Researcher: An arginine stands out on one helix of this target, surrounded by other basic side chains. The protein is the E3 ubiquitin-protein ligase DTX3L from Perciformes, and we start with a 93-residue minibinder.

Target: MDDYQHPLFFEAKRLTDKEKGKIRRYFQKKRDSGGGECSAVEPAEGDAYKISFVAKEDQERVLQKKFHNISLPSGDVRLTLNRAVAPQTPEAVAPQTPETPETPETPEQPSCSHSQVNIYIL

Starting binder: SEEEYVKRMLKVFKKHVKENPENFEKDFEKSLIEFLEDLIEAKKAYTKEEFKKEFYDFLKNELRYKGVSKKEAEKLAKKALKVFEKLEKKYLN

The predicted pose of the binder on its target:
Amino acid sequence: MDDYQHPLFFEAKRLTDKEKGKIRRYFQKKRDSGGGECSAVEPAEGDAYKISFVAKEDQERVLQKKFHNISLPSGDVRLTLNRAVAPQTPEAVAPQTPETPETPETPEQPSCSHSQVNIYIL
Amino acid sequence: SEEEYVKRMLKVFKKHVKENPENFEKDFEKSLIEFLEDLIEAKKAYTKEEFKKEFYDFLKNELRYKGVSKKEAEKLAKKALKVFEKLEKKYLN
Repeated sequence: MDDYQHPLFFEAKRLTDKEKGKIRRYFQKKRDSGGGECSAVEPAEGDAYKISFVAKEDQERVLQKKFHNISLPSGDVRLTLNRAVAPQTPEAVAPQTPETPETPETPEQPSCSHSQVNIYIL
Repeated sequence: SEEEYVKRMLKVFKKHVKENPENFEKDFEKSLIEFLEDLIEAKKAYTKEEFKKEFYDFLKNELRYKGVSKKEAEKLAKKALKVFEKLEKKYLN
């Protein structure tokens, strides 16, 4: 079931799996980031990454915070999140009727579904 | 101090996993250890109540991402929190 319908994008240098996890856990902490339940950090086009929230309100609070400072093993980083990764023509005002700007191809990595969820707590 | 509390609970949890290896999935164990290390590194004081809320939310969110329903994830996260409280009582009180 895909409840993660509210994506945000950020640019960063290449992230290790450990660093992706630290970023995800940061964005799940409402007090620190304004966020909440979210997906894993996934690669997007170029140097961008995607993280998707379940609640639109969490997405909005995260976006409202101009800078997010996160401590990573490679050093502290400051992230700025945006609703889209593709270059926009922010003040493109005099264009002819364009063809649609190329939507960034989401390199759709398969949703992580291993054969079944086996959860052993204890 | 609150920083000391989280450090002590990290030690207790590592011991518990070592003594009960068949009860833990490796990916979950890794994620939980990393969660605890993040709290230690965050330079934020957490009361015991705040820590338990963050622990509960972390567990629920991990389960939800793995595809567990919201209701079942809440149930399992509450169960895990009770186990954590037993460990706290046994080793820290």

Modeller: That arginine is R25, near target K22, R24 and Q28. The binder's second and third helices face this region. All structures here are computed, so every binding effect is a prediction, not a measurement.

Researcher: Is the E34Y variant a stronger or weaker binder than the starting design?

Modeller: Neither; it is predicted to be about on par. In the binder's second helix, E34 forms a salt bridge with target R25. Tyrosine lies against that arginine instead, and the binder shifts, adding a hydrogen bond from its E62 to target Q28. These gains may offset the lost charge pair. We keep the starting design.

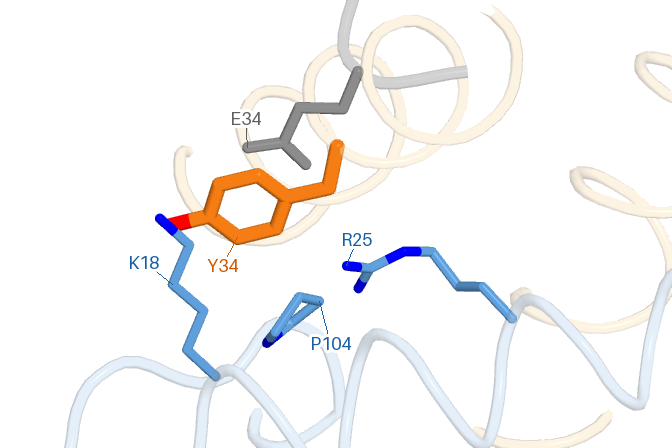
E34Y near target K18 and R25, with the old side chain gray, the new one orange and target residues blue. Each close-up shows one of several predicted models, with close polar atoms joined by dashes; a bond that most other predictions lack is treated as absent in the text.

Researcher: What does L63I+Y65E do to binding?

Modeller: It sharply weakens predicted binding. Both sit in the third helix, where L63 has no consistent target contact and Y65 rests against target Y4, R24 and S39. The variant has no reliable bound arrangement, so I cannot describe new contacts or separate the mutations' effects.

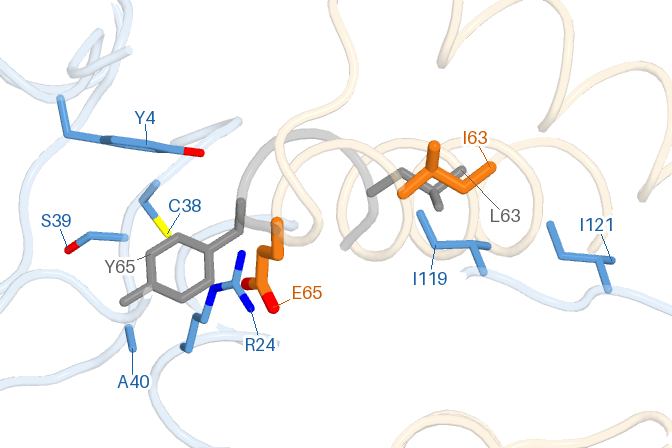
L63I+Y65E overlaid on the earlier complex, near target Y4, R24, S39 and I121.

Researcher: With E50P+L63E, does the binder become less sticky?

Modeller: Yes, far less in the prediction, and again its placement is uncertain. Proline removes binder E50's salt bridge to target R31 and could disturb the third helix. Glutamate replaces a leucine that may support the fold. Either could be responsible.

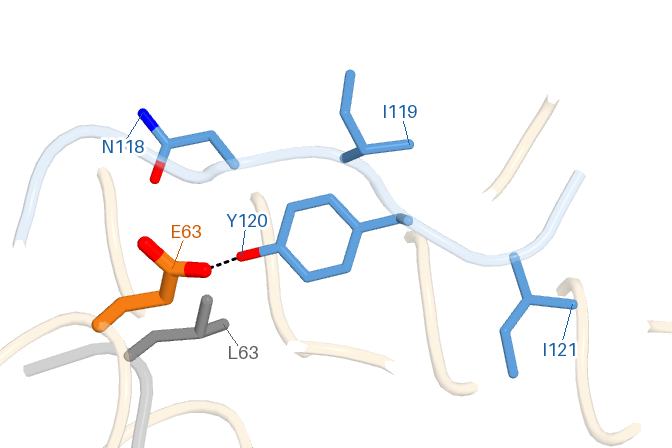
L63E near target N118, I119, Y120 and I121.

Researcher: Would N23I+E54D bind better or worse?

Modeller: Better, as modelled, and it becomes the current lead. Binder loop residue N23 only grazes target Y120, I121 and L122, and isoleucine finds no lasting contact. In the third helix, E54 brushes target K29, whereas the shorter aspartate pairs with target R31. The binder moves and its E50 loses its own bridge to R31. The new pairing may help, but neither mutation is tested alone.

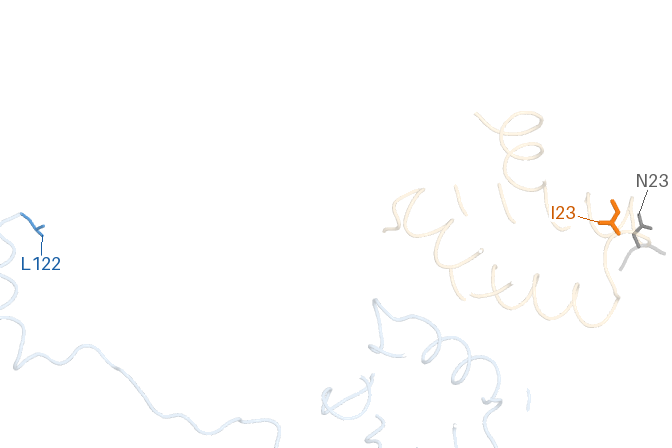
N23I beside target L122.

Researcher: Does E34D+E41K reduce affinity?

Modeller: Yes, predicted affinity drops steeply. The binder shifts, though its D34 still bridges to target R25. Further along the second helix, E41's salt bridge with target K22 gives way to one lysine facing another. Repulsion is the likelier cause, although the mutations come together.

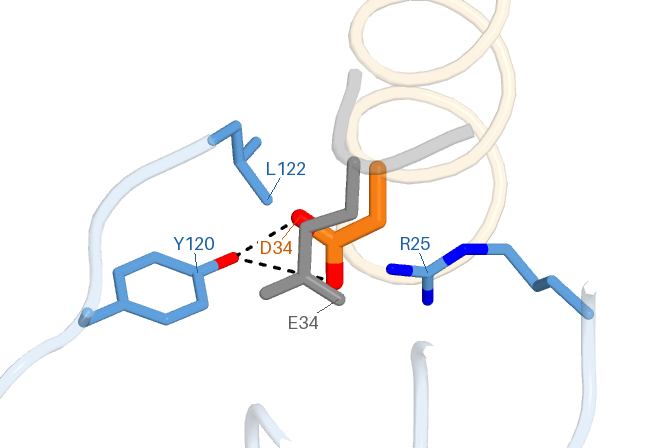
E34D with target R25, Y120 and L122.

Researcher: Is the E34R variant stronger or weaker than the current lead?

Modeller: Weaker, by prediction. Arginine lies against target R25 but cannot form the salt bridge. In the shifted complex, binder F24 and L76 reach target L122 and I119, while binder N61 loses its packing against target Q28. Since neutral tyrosine is tolerated here, the added positive charge probably matters more than the missing bridge.

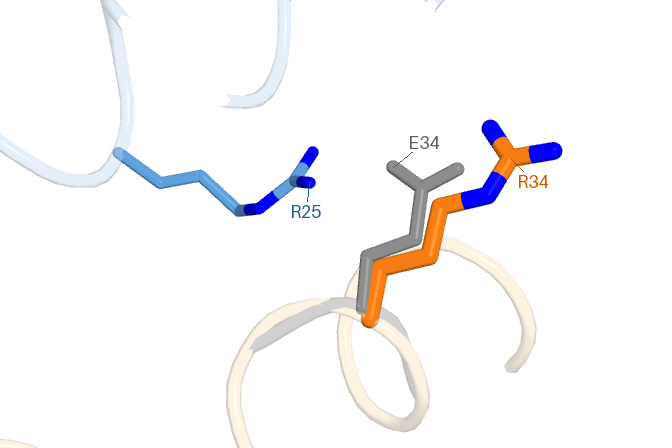
E34R beside target R25, with the old binder overlaid on the new complex.

Researcher: What does E34R+Y65I do?

Modeller: It weakens modelled binding. Binder R34 puts positive charge beside target R25. Where Y65 spans target Y4, R24, S39 and A40, isoleucine reaches only R24. The binder resettles, its D38 meeting target K22 and its E50 regaining target R31, without making up the loss. E34R is unfavorable alone, so isoleucine's share is unclear.

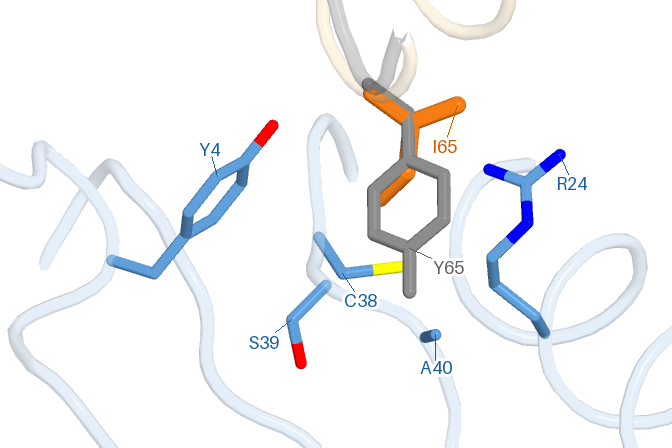
Y65I near target Y4, R24, S39 and A40, with the old binder overlaid on the new complex.

Researcher: With Y65Q alone, does the binder become less sticky?

Modeller: Yes, it is expected to. Glutamine hydrogen-bonds to target R24 but gives up the ring's broad contact, and binder N61 loses its hydrogen bond to target Q28. A flexible polar side chain seems a poor exchange here.

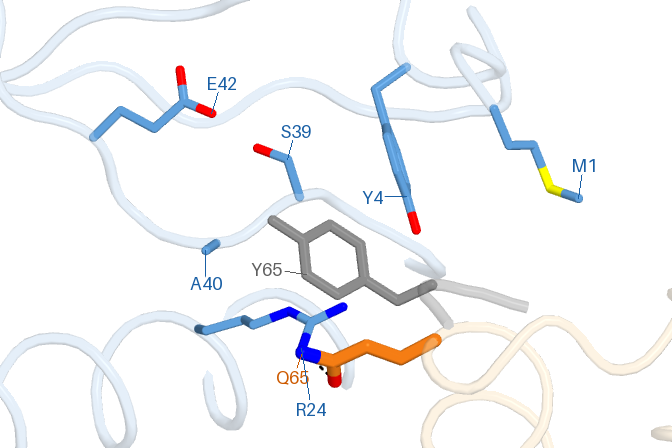
Y65Q among target Y4, R24, S39 and A40.

Researcher: Would Y46F bind better or worse?

Modeller: About the same, as computed. Y46, in a binder loop, leans on target R31. Phenylalanine lacks the hydroxyl and does not hold that contact, which suggests it contributes little. The current lead stays.

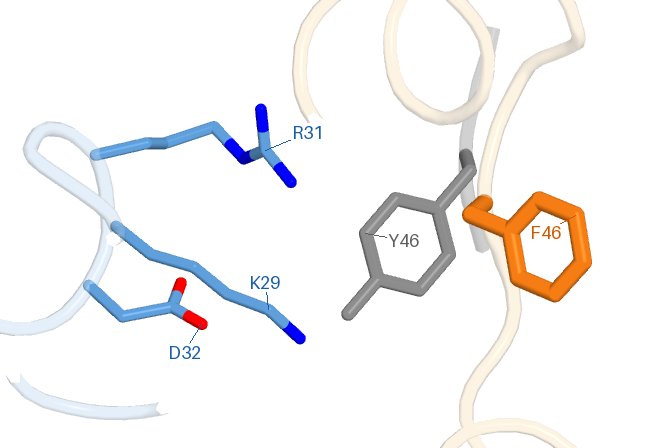
Y46F near target K29, R31 and D32.

Researcher: Does E34M+D38E reduce affinity?

Modeller: Yes, it lowers predicted affinity. Methionine only skims target R25, losing the salt bridge. A helical turn away, binder D38 bridges both target K22 and R25, but the longer glutamate keeps only R25 as the binder shifts. Preserving charge need not preserve geometry, though either mutation could explain the drop.

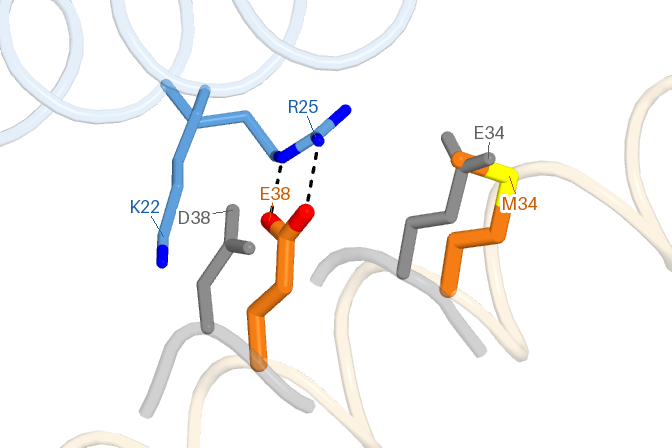
E34M+D38E facing target K22 and R25.

Researcher: Is V83I stronger or weaker?

Modeller: Neither; the prediction is on par with the current lead, which we keep. The binder moves, but neither side chain at this fourth-helix position holds a target contact.

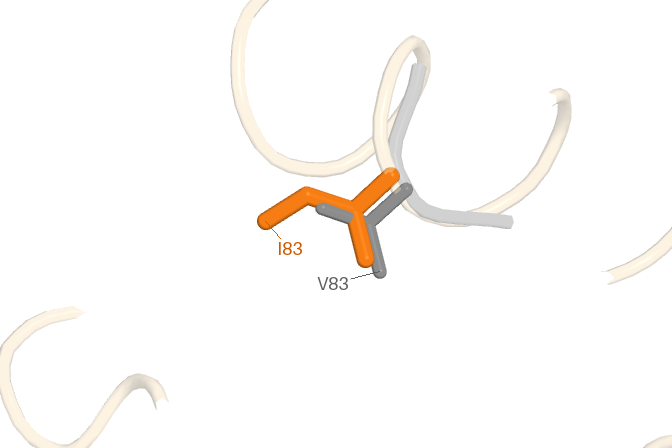
V83I, with no target residue close enough to draw.

Researcher: What does E34D+F35G+D54E do?

Modeller: It greatly weakens predicted binding. Binder D34 loses the bridge to target R25, and E54 loses the one to target R31. Position 35 only grazes R25 either way, but glycine may destabilize the second helix. Binder E50 also loses packing against R31, and N61 loses contacts with target Q28 and E37. No single mutation can take the blame.

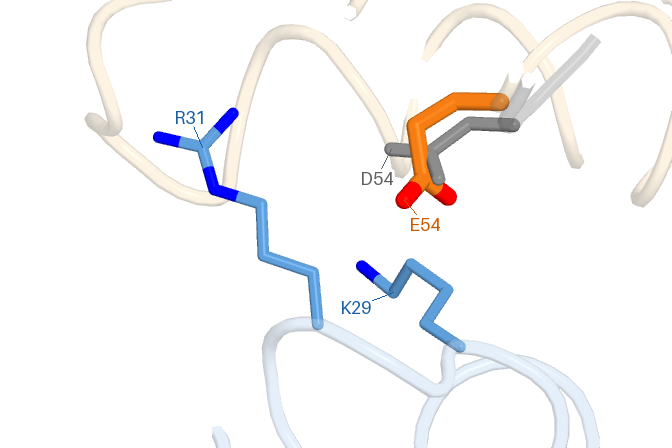
D54E near target K29 and R31, with the old binder overlaid on the new complex.

Researcher: With Y65V, does the binder become less sticky?

Modeller: No, it is modelled as equally sticky, so the current lead stands. Valine retains only target R24 from tyrosine's patch, but the binder shifts and its N61 gains a backbone hydrogen bond with R24. That may compensate in a way glutamine does not. The ring is evidently replaceable.

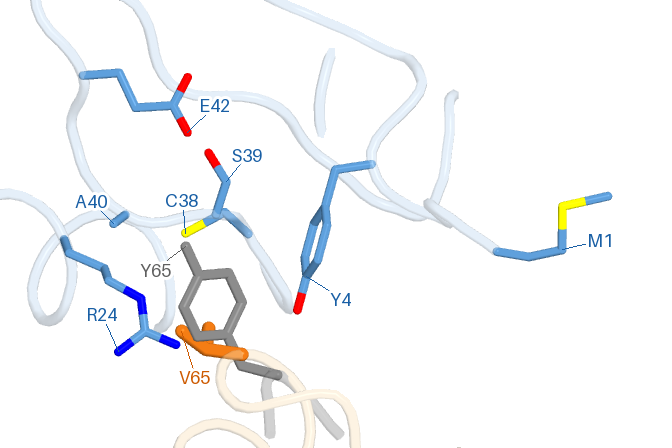
Y65V near target Y4, R24, S39 and A40.

Researcher: Would K14L+I23N+F51L bind better or worse?

Modeller: Better in the prediction, making it the current lead. Binder positions 14, in the first helix, and 51, in the third, have no persistent target contact before or after. The restored N23 lightly meets target I121 and L122 as the binder moves. These contacts do not really explain the gain.

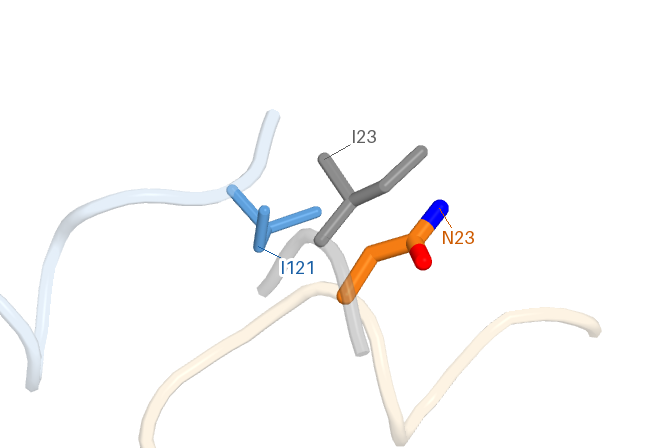
I23N near target I121, with the old binder overlaid on the new complex.

Researcher: Does L39Y reduce affinity?

Modeller: No, it raises predicted affinity and becomes the current lead. From the second helix, leucine just reaches target K29, and tyrosine brushes both K29 and R31. More changes around it: binder E50 bridges to R31, D54 settles against K29, N23 rests on target L122, and binder K44 no longer crowds R31's positive charge. The larger ring probably helps indirectly, by seating its neighbors.

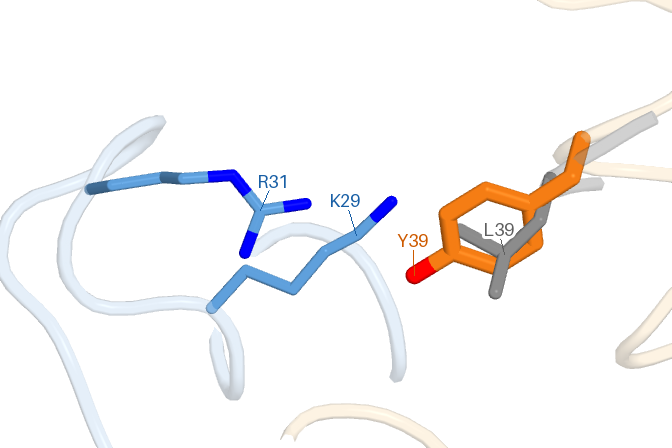
L39Y beside target K29 and R31.

Researcher: Is V83E stronger or weaker?

Modeller: Neither, as modelled, and we leave it out. Valine's faint contact with target L122 disappears. Binder R64 gains contact with target E37, while binder K44 again approaches target R31. Position 83 appears peripheral.

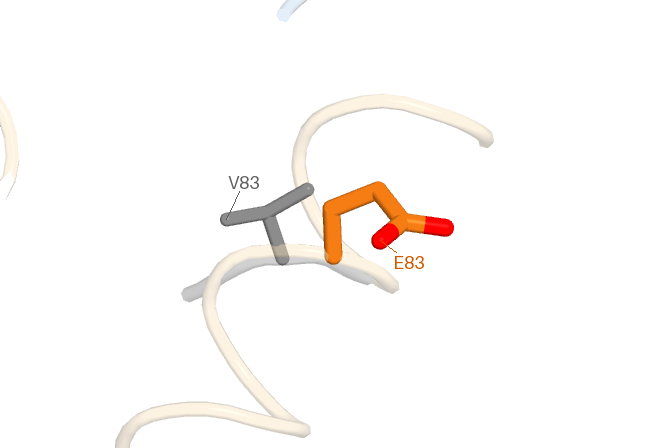
V83E, with the old binder overlaid on the new complex and no target residue close enough to draw.

Researcher: What does N23S+K44R+D54E do?

Modeller: It severely weakens computed binding. Binder N23 has backbone-to-backbone hydrogen bonds with target I121 and L122, whereas serine merely skirts them. Binder loop residue K44 bridges to target D32, but arginine sits near the like-charged target R31. E54 loses aspartate's bridge to R31 and hardly meets target K29. Binder Y39 gains packing against K29 while E50 loses it against R31. Any of the mutations could contribute.

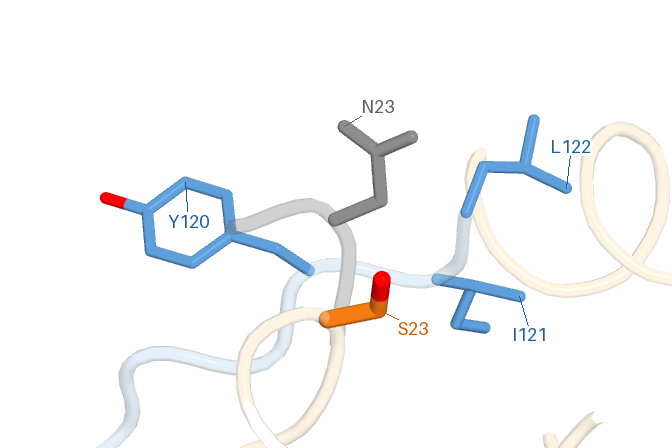
N23S beside target Y120, I121 and L122.

Researcher: With N23Y+F35Y+R64K, does the binder become less sticky?

Modeller: Yes, much less by prediction. Binder Y23 stays against target L122, but its backbone pairs with Y120 instead. Y35 presses closer to target R25, and third-helix K64 swaps arginine's partner, target D3, for target E37. The shifted binder gains contacts from Y39, Y46 and Y65 to target K29, D32 and A40, respectively. However, binder D54 loses its bridge to target R31, and N61 its packing against target Q28. Those losses may outweigh the additions.

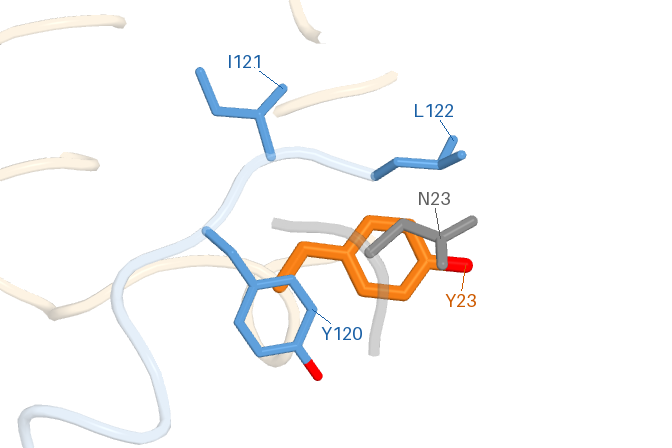
N23Y beside target Y120, I121 and L122.

Researcher: Which design comes out best overall?

Modeller: The L39Y variant, carrying K14L+L39Y+F51L+E54D relative to the start. It is predicted to bind far better, with a confidently modelled interface.

Final binder: SEEEYVKRMLKVFLKHVKENPENFEKDFEKSLIEFLEDYIEAKKAYTKEELKKDFYDFLKNELRYKGVSKKEAEKLAKKALKVFEKLEKKYLN

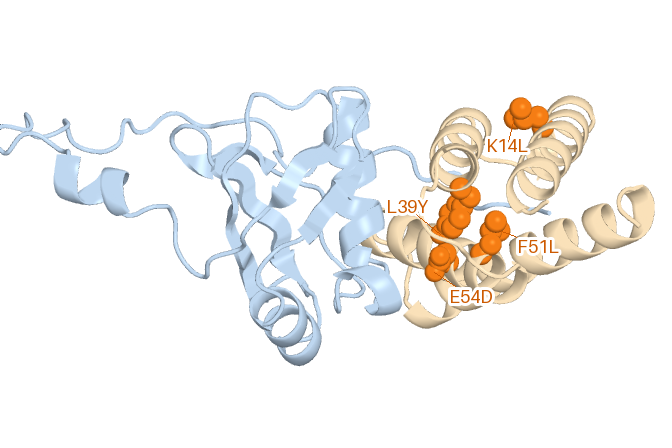
The final complex, with the target pale blue, the binder pale orange and side chains that differ from the start as orange spheres.

Researcher: What does this target want from a binder?

Modeller: The predictions favor well-placed acids facing its basic surface. Binder E37 pairs with target K18, D38 with K22 and R25, E41 with K22, E62 with R24, and E50 and D54 with R31. Aspartate looks preferable at 38 and 54, though neither is tested alone. Positive side chains belong opposite acids: binder K43, K44 and R64 meet target D76, D32 and D3.

They also favor tyrosine at binder position 39 and tyrosine or valine at 65. The best model has binder F58 against target R25, N61 hydrogen-bonded to target Q28, and N23 pairing its backbone with target I121 and L122. Positions 46 and 83 tolerate the changes tried.

The predictions argue against arginine at binder position 34 and glutamine at 65. Less certainly, they discourage lysine at 41, replacing L63, and putting proline or glycine into the contacting helices.